# Substitutions in a minibinder against a thioredoxin domain-containing protein

The target was a thioredoxin domain-containing protein from Haloarculaceae.

Target sequence: MTRFTRRGVLSATTVALGAIAGCSGGSSEGEPTGTTETPTPVPGQPLSTPVAGDPEADVTVAVYEDYACPHCATYSESVYPQVREDYLTDGTIRYEFHDFPIPVNETISWQAASAARAVQDTAGDEAYFTYSEHLFANQNQLGPDTYADLTEGLDVDGETVRAAATGELYRPTVSGDREAGIDRGVEGTPTVFVNDEPVEWEEIAYEPVQSAIEAARSDG

Starting binder sequence: QRERRRRRLEEFLRRFREVYRYLRRKLGPGAEIKRSEIYDELFERYPELKNMPPVPPRDLEEVIRKTQ

Structure prediction before any mutation:
């Protein structure tokens, strides 16, 4: 009866059946730790939001960004490192990255987002945030060669990331983020929310983000 | 202040239009001019504008439409 899921989707097999009580356990080999070779992607299945800091923290910071947007490169250079130092290293906040290709560049905005999601899918959220910083730091040079080169040191196969980027393999995930951002009222990048309140700023800088985080901590 | 933010937004749109006109003259009528090309030229000329808050895409598209 399931005529469209026969092929190697969900390795499914897993035998998923065995995990009824465990629920997580061994339903699929790739899910618990996809650190070996590239798992076979499941077309159209969205990935979860990448999270840094403490996923259980009371204060959530959610950012919406386009990898080709120069304002986002400014945020990545001038704001994110201070947020990381002050709030992520000690687990004070939950930090979410949401893709929002405007797009600033019809090719790069989508390809770079897929490259980063390939890193997430194969090596997890910590590698995702490191790779995301690499993309923004090299924004003016993004392309198929740099998508692979920027995986250096991440225990990720660069050719797998290049192929996912140029093929826009994770476009369903990235499009889903974009649509959710539009529904949330995002109109440009970068947009930052702290516990559902947008940060208002006269220029992209750390202090407004810090102030919003501290206000949210006080209210809690 | 909200008035300072508004003045900065108006300056951004003015510089964006200036750069679009320059690229139109350089490349000729009918040439496709991509947003990324306008941004590259804009931020080469005015790097401090990278610090501005995001401008909604529809406002940028409006400037292009009114300037064609």
């Amino acid at each position: 009866m399931t005529r469209f899921t026969r092929r190697g989707v969900l390795s499914a097999t897993t035998v998923a059946l065995g995990a009824i009580a465990g629920c997580s356990g061994g339903s699929s080999e790739g899910e618990p730790t996809g650190t070996t070779e590239t798992p076979t992607p499941v077309p159209g299945q969205p990935l979860s939001t990448p999270v840094a800091g403490d996923p259980e923290a009371d204060v959530t910071v959610a950012v919406y960004e386009d990898y080709a947007c120069p304002h986002c490169a400014t945020y990545s250079e001038s704001v994110y490192p201070q947020v990381r130092e002050d709030y992520l290293t000690d687990g004070t906040i939950r930090y979410e990255f949401h893709d929002f290709p405007i797009p600033v560049n019809e090719t790069i905005s989508w390809q770079a987002a897929s490259a980063a999601r390939a890193v997430q899918d194969t090596a997890g959220d910590e590698a995702y945030f490191t790779y995301s910083e690499h993309l923004f730091a090299n924004q003016n040079q993004l392309g198929p060669d740099t998508y692979a080169d920027l995986t250096e040191g991440l225990d990720v196969d660069g050719e797998t990331v290049r192929a996912a980027a140029t093929g826009e393999l994770y476009r369903p995930t990235v499009s889903g983020d974009r649509e959710a951002g539009i529904d949330r009222g995002v109109e440009g990048t970068p947009t930052v929310f702290v516990n559902d309140e947008p940060v208002e700023w006269e220029e992209i800088a750390y202090e407004p983000v810090q102030s919003a985080i501290e206000a949210a901590r006080s209210d809690g | 202040q909200r008035e300072r933010r508004r003045r900065r937004l108006e300056e951004f749109l003015r510089r964006f239009r200036e750069v679009y006109r320059y690229l139109r003259r350089k490349l000729g009528p009918g040439a496709e001019i991509k947003r990324s090309e306008i941004y590259d030229e804009l931020f080469e000329r005015y790097p401090e504008l990278k610090n501005m808050p995001p401008v909604p895409p529809r406002d940028l598209e409006e400037v292009i439409r009114k300037t064609q």

All structures and binding outcomes described here were computed, and none was measured.

## Pro53 to Asn and Pro56 to Phe

Changing binder Pro53 to Asn and Pro56 to Phe gave a large predicted loss of binding relative to the starting design. Pro53 had rested against target Trp201 and Glu202, and Pro56 against target Glu187. The mutant could not be placed reliably. These prolines may have stiffened their loop in a shape that fitted the target.

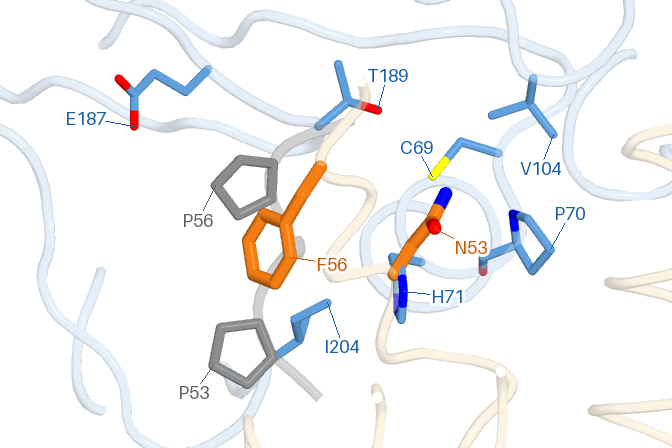
Pro53 to Asn and Pro56 to Phe, overlaid on the earlier pose, with old side chains gray, new ones orange and target residues, including His71 and Glu187, blue. Dashes in these pictures mark polar contacts in a single prediction; some don't hold up in repeat predictions, and the text doesn't count them.

## Lys34 to Glu

Predicted binding by the Lys34 to Glu mutant surpassed that of the starting design. The binder's loop lysine had made no lasting contact, whereas glutamate lay against target Asn105 and Glu106 and hydrogen-bonded to the Glu106 backbone. Binder Ser36 also gained packing against target Val104 and a hydrogen bond to Asn105, suggesting that the whole segment was better seated. The substitution was carried forward.

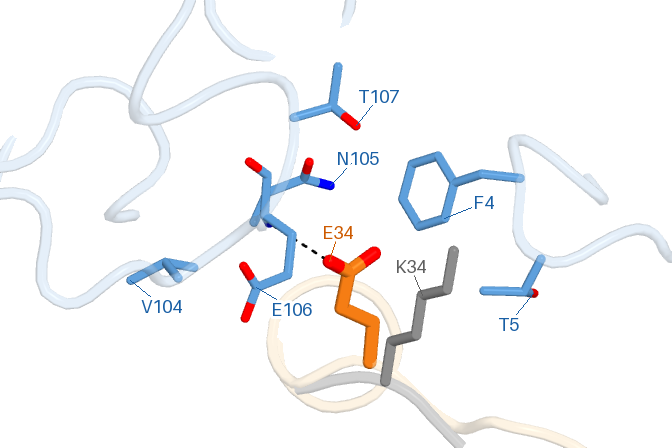
Lys34 to Glu, beside target Val104, Asn105 and Glu106.

## Pro57 to Tyr

With Pro57 changed to Tyr, binding was expected to be much better than in the best design so far. In the binder's fourth helix, tyrosine kept proline's contacts with target Ile102 and Glu187, reached Phe100 and formed a backbone-to-backbone hydrogen bond with Glu187. The ring probably covered more hydrophobic surface, and tyrosine also has the backbone NH that proline lacks. This substitution was kept.

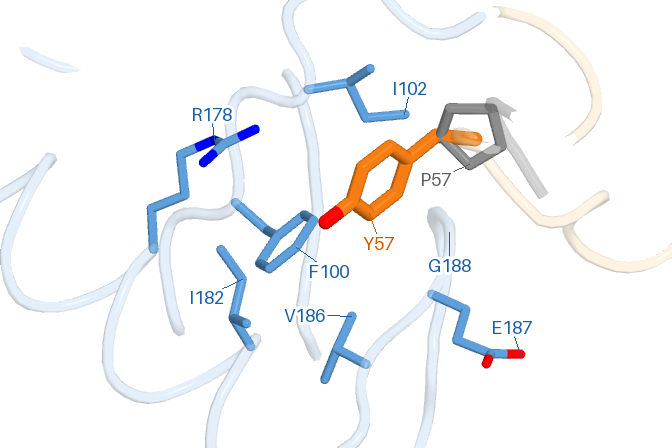
Pro57 to Tyr, with target Phe100, Ile102 and Glu187.

## Arg5 to Phe and Asp40 to Asn

Combining Arg5 to Phe with Asp40 to Asn moved predicted binding downward, and the pair was dropped. The binder's first helix lost its salt bridge to target Glu200, while Asn40 in the second only grazed target Asn140. Binder Phe43 also lost contact with target His71. Either substitution could have been responsible.

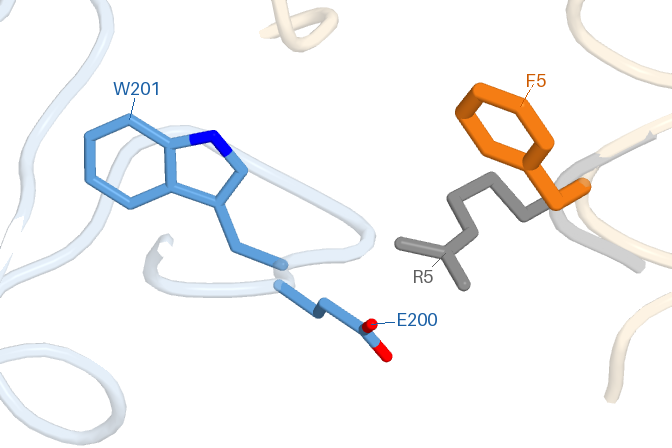
Arg5 to Phe, near target Glu200 and Trp201.

## Tyr39 to Arg

For the Tyr39 to Arg mutant, computed affinity declined sharply, and no dependable binding arrangement emerged. The tyrosine, in the binder's second helix, had covered target Pro70 and Val104. A flexible, charged side chain was presumably a poor substitute on this nonpolar patch, and tyrosine was retained.

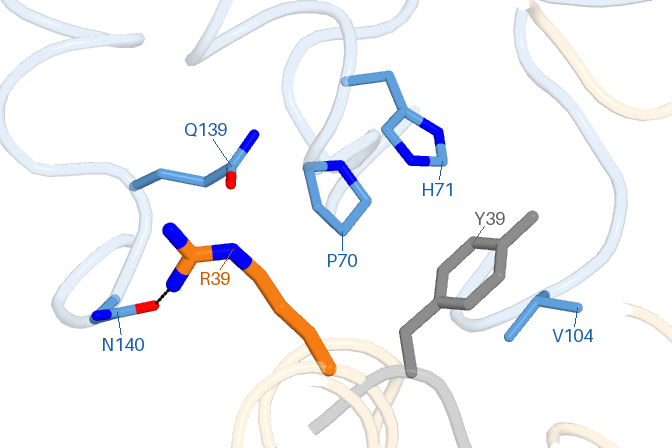
Tyr39 to Arg, with target Pro70, His71 and Val104.

## Pro56 to Ile

For Pro56 to Ile, the result was a large predicted loss relative to the best design so far. Isoleucine pressed against target Glu187, which proline had only brushed, and further contacts appeared elsewhere, so the contacts did not explain the loss. Proline, which was kept, may have mattered more for restraining the binder loop.

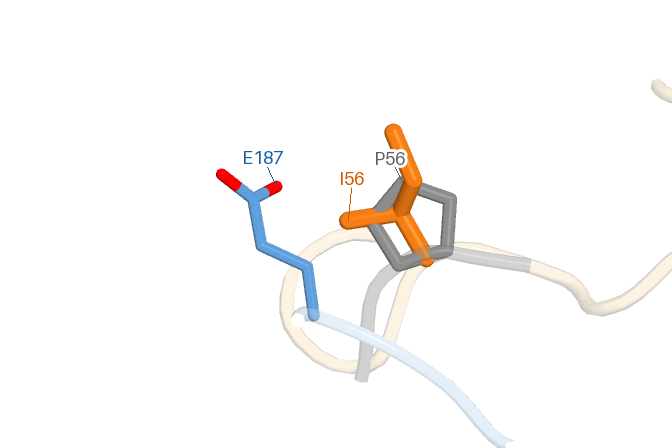
Pro56 to Ile, beside target Glu187.

## Lys50 to Thr

Modelled binding by the Lys50 to Thr mutant trailed that of the best design so far. This position in the binder's third helix kept its backbone hydrogen bond to target His71 and added one to Thr74, leaving the decline unexplained by contacts. Branched threonine possibly suited the helix less well. Lysine stayed.

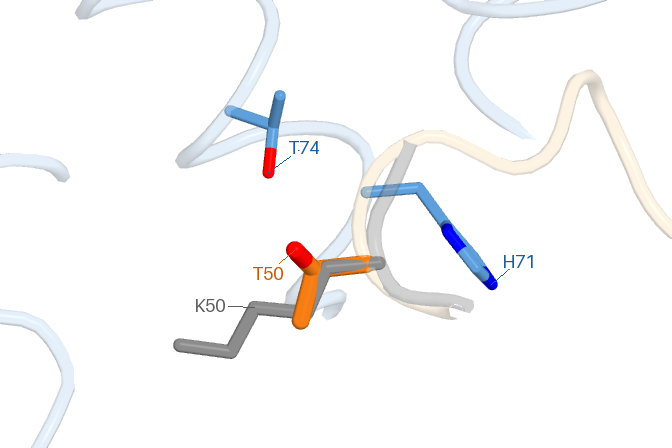
Lys50 to Thr, with target His71 and Thr74.

## Arg4 to Lys and Ser36 to Pro

With Arg4 changed to Lys and Ser36 to Pro, binding was expected to be much poorer, and neither was adopted. Binder Lys4 lay against target Glu202. Binder Pro36 still touched target Asn105 but lost serine's hydrogen bonds to it and to Val104, consistent with having neither a hydroxyl nor a backbone NH. Neighbouring binder Glu34 also lost its contacts.

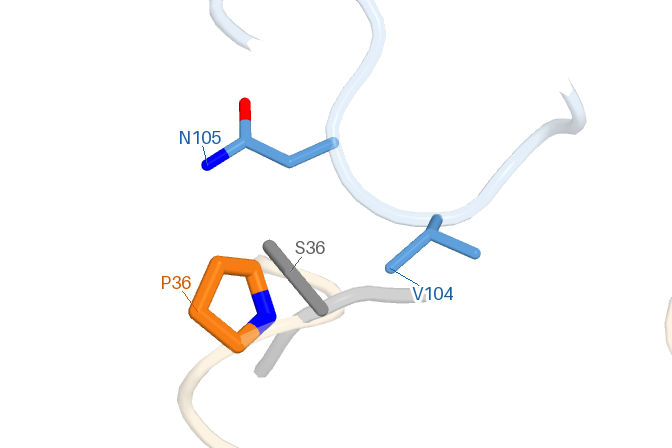
Ser36 to Pro, beside target Val104 and Asn105.

## Asn51 to Phe

Asn51 to Phe moved predicted binding in neither direction and was not carried forward. The ring, on the binder's third helix, added contacts with target Thr74 and Glu203, while the backbone hydrogen bond with target Ile204 persisted. The main chain therefore seemed to matter more here than the side chain.

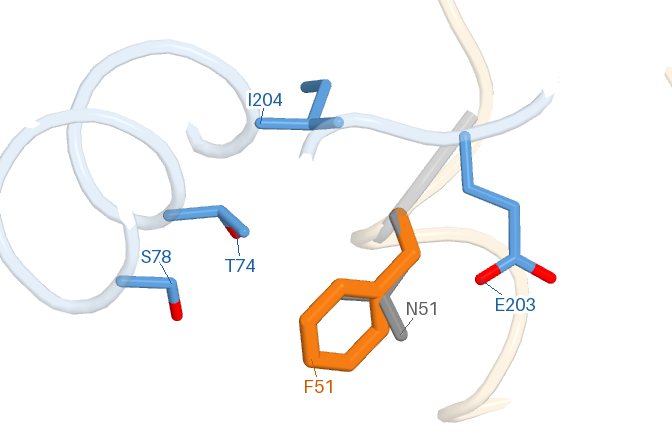
Asn51 to Phe, with target Thr74, Glu203 and Ile204.

## Arg4 to Gln and Ser36 to Asp

For Arg4 to Gln with Ser36 to Asp, computed affinity fell steeply, and both were discarded. Neither new residue held a contact. Binder Arg4 had only skimmed target Glu202, whereas Ser36 had hydrogen-bonded to target Val104 and Asn105, making its replacement the likelier, though unproven, cause. Binder Glu34 also parted from target Glu106.

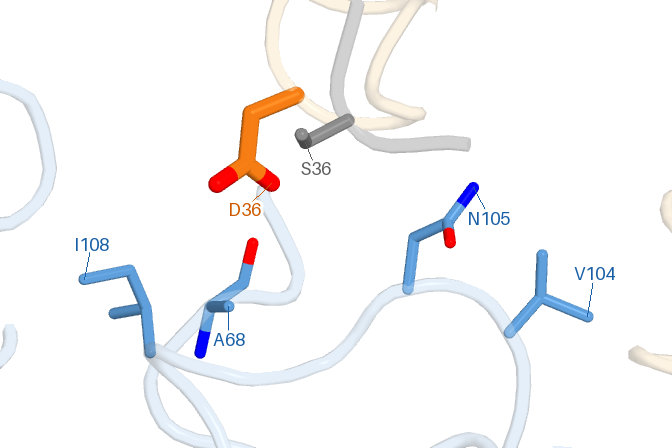
Ser36 to Asp, near target Val104, Asn105 and Ile108.

## Glu34 to Lys and Ser36 to Asn

Reverting Glu34 to Lys while changing Ser36 to Asn produced a large predicted loss of binding. Binder Lys34 no longer engaged target Asn105 or Glu106, and binder Asn36 touched Asn105 without serine's hydrogen bonds. The backbones of binder Lys50 and Met52 also lost their bonds to target His71, suggesting a wider shift. The pair was rejected.

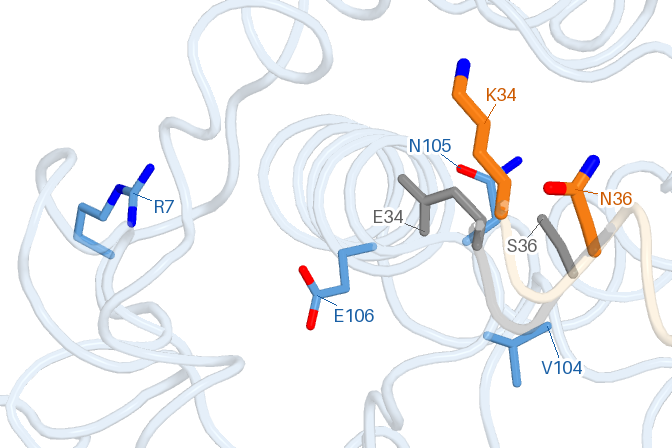
Glu34 to Lys and Ser36 to Asn, with target Val104, Asn105 and Glu106.

## Arg5 to Gln

Predicted binding by the Arg5 to Gln mutant resembled that of the best design so far, which was retained. The salt bridge with target Glu200 gave way to a hydrogen bond to the backbone of target Trp201. Either the new bond compensated or the salt bridge had contributed little.

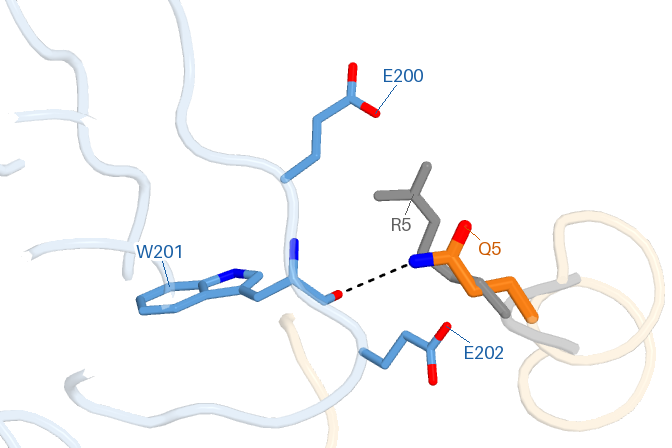
Arg5 to Gln, near target Glu200, Trp201 and Glu202.

## Glu34 to Pro and Glu37 to Lys

With Glu34 changed to Pro and Glu37 to Lys, binding was expected to be poorer, and neither was kept. Proline gave up the contacts with target Asn105 and Glu106, a plausible source of the decline. Binder position 37 held no contact before or after, although an indirect effect of its charge reversal remained possible.

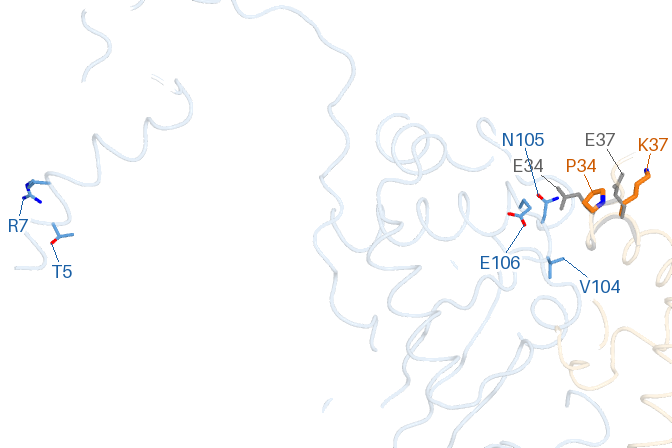
Glu34 to Pro and Glu37 to Lys, with target Arg7, Asn105 and Glu106.

## Met52 to Val and Val55 to Ala

Met52 to Val together with Val55 to Ala moved predicted binding upward, and both loop substitutions were carried forward. Binder Val52 preserved the backbone hydrogen bond to target His71, while Ala55 shed marginal contacts with target Glu187 and Gly188. Target His71 gained packing from binder Tyr39 and bonded to the backbone of Leu49 in place of Lys50. Binder Arg8 gained a hydrogen bond to the target Trp201 backbone, though some packing was lost elsewhere. The smaller side chains may have let the binder settle differently, but neither could be credited alone.

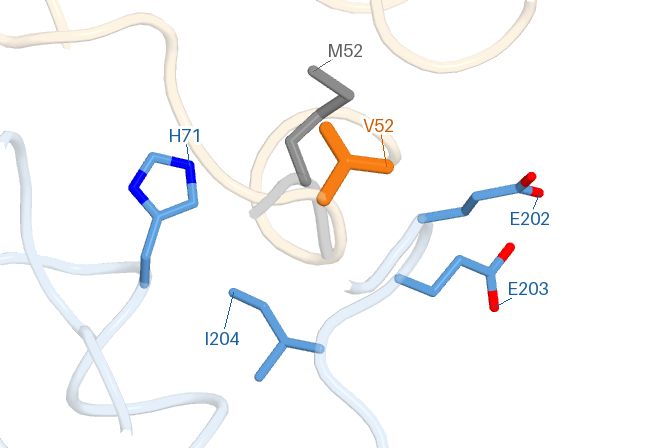
Met52 to Val, with target His71, Glu202, Glu203 and Ile204.

## Phe43 to Tyr

For the Phe43 to Tyr mutant, modelled affinity declined, so phenylalanine remained in the binder's second helix. Both rings lay against target Pro70 and His71, and tyrosine added a hydrogen bond to His71. That bond perhaps failed to repay the cost of removing the hydroxyl from water.

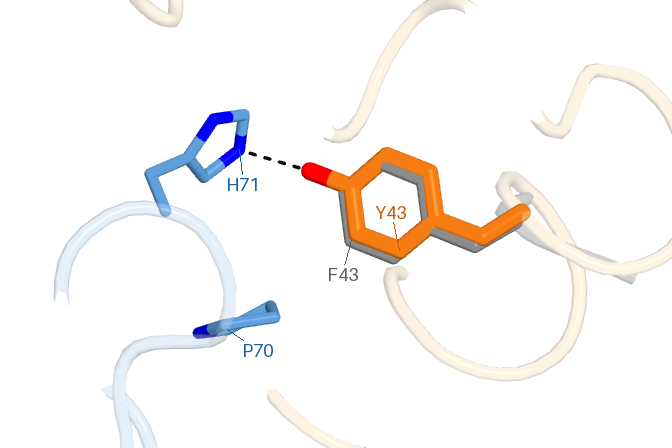
Phe43 to Tyr, beside target Pro70 and His71.

## Tyr39 to Arg and Pro54 to Glu

Pairing Tyr39 to Arg with Pro54 to Glu gave a large predicted loss of binding and no trustworthy placement, so both were discarded. Binder Tyr39 had contacted target Pro70, His71 and Val104, and binder Pro54 had rested on His71. Because Tyr39 to Arg had already been severely damaging alone, the effect of the glutamate could not be judged.

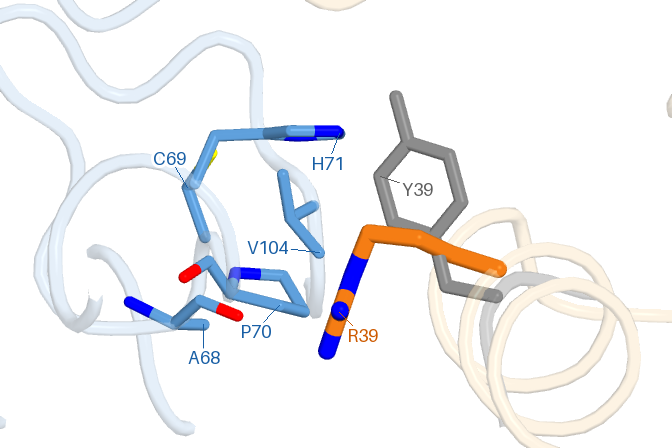
Tyr39 to Arg, overlaid on the earlier pose, with target Pro70, His71 and Val104.

## Glu34 to Leu and Tyr57 to Ser

With Glu34 to Leu and Tyr57 to Ser, predicted binding fell far behind that of the best design so far, and neither was adopted. The mutant's position on the target was uncertain. Leucine's side chain could not hydrogen-bond to target Glu106, and serine was probably too small to cover target Phe100 and Ile102, so both attachments may have weakened together.

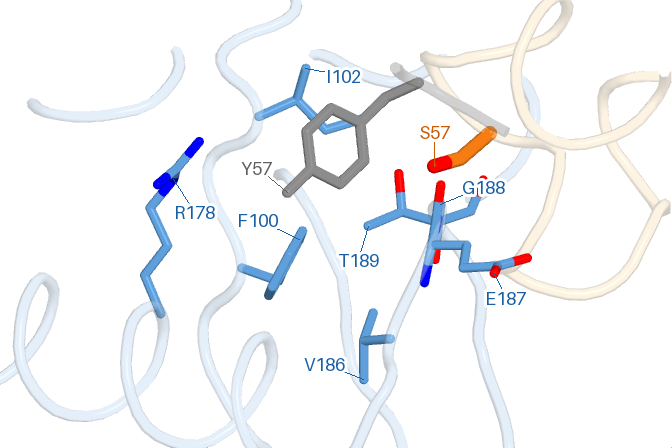
Tyr57 to Ser, overlaid on the earlier pose, with target Phe100, Ile102 and Glu187.

## Arg5 to Asn

With Arg5 changed to Asn, binding was expected to be comparable, and arginine stayed. Asparagine lost the salt bridge to target Glu200 and only grazed target Trp201, whose backbone also lost its bond with binder Arg8. Together with the glutamine mutant, this suggested that the salt bridge was dispensable.

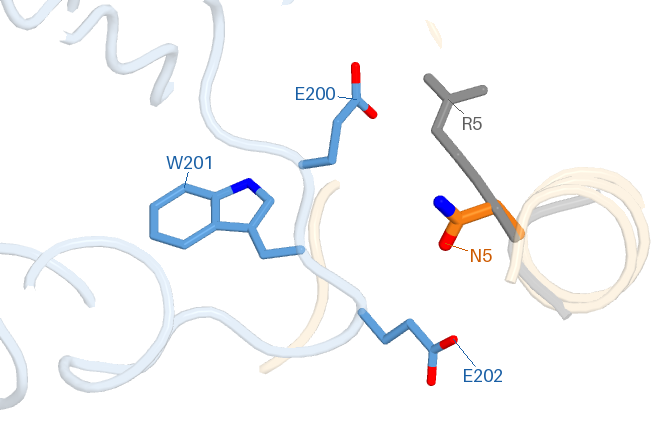
Arg5 to Asn, near target Glu200, Trp201 and Glu202.

## The final design and the target's preferences

The best design overall carried Lys34 to Glu, Met52 to Val, Val55 to Ala and Pro57 to Tyr. Its interface was modelled with confidence, and it was predicted to bind far better than the starting design.

Final binder sequence: QRERRRRRLEEFLRRFREVYRYLRRKLGPGAEIERSEIYDELFERYPELKNVPPAPYRDLEEVIRKTQ

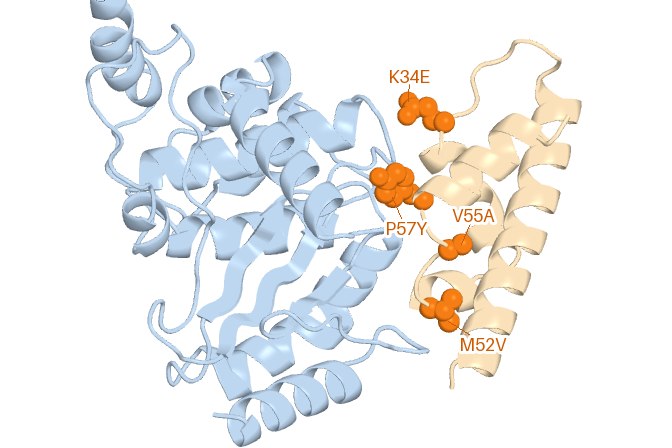
The final complex, with the target pale blue, the binder pale orange and side chains that differ from the start as orange spheres.

The predictions favored aromatic binder residues on the target's nonpolar patches: Tyr57 over Phe100 and Ile102, Tyr39 over Pro70, His71 and Val104, and Phe43 against Pro70 and His71. Along the target loop from Val104 to Glu106, they favored hydrogen bonding by binder Glu34 and the small, polar Ser36. The binder loop fared best with its prolines, Pro56 most clearly, and with the smaller Val52 and Ala55 as a pair. Binder position 5 tolerated neutral amides, and position 51 an aromatic ring.

The predictions argued against arginine at binder position 39, tyrosine at 43, threonine at 50 and isoleucine at 56. Every mutant that replaced Ser36 or Glu34 also fared worse, although each carried a second substitution. Added contacts alone were an unreliable guide, since several mutants gained them without any improvement in predicted binding.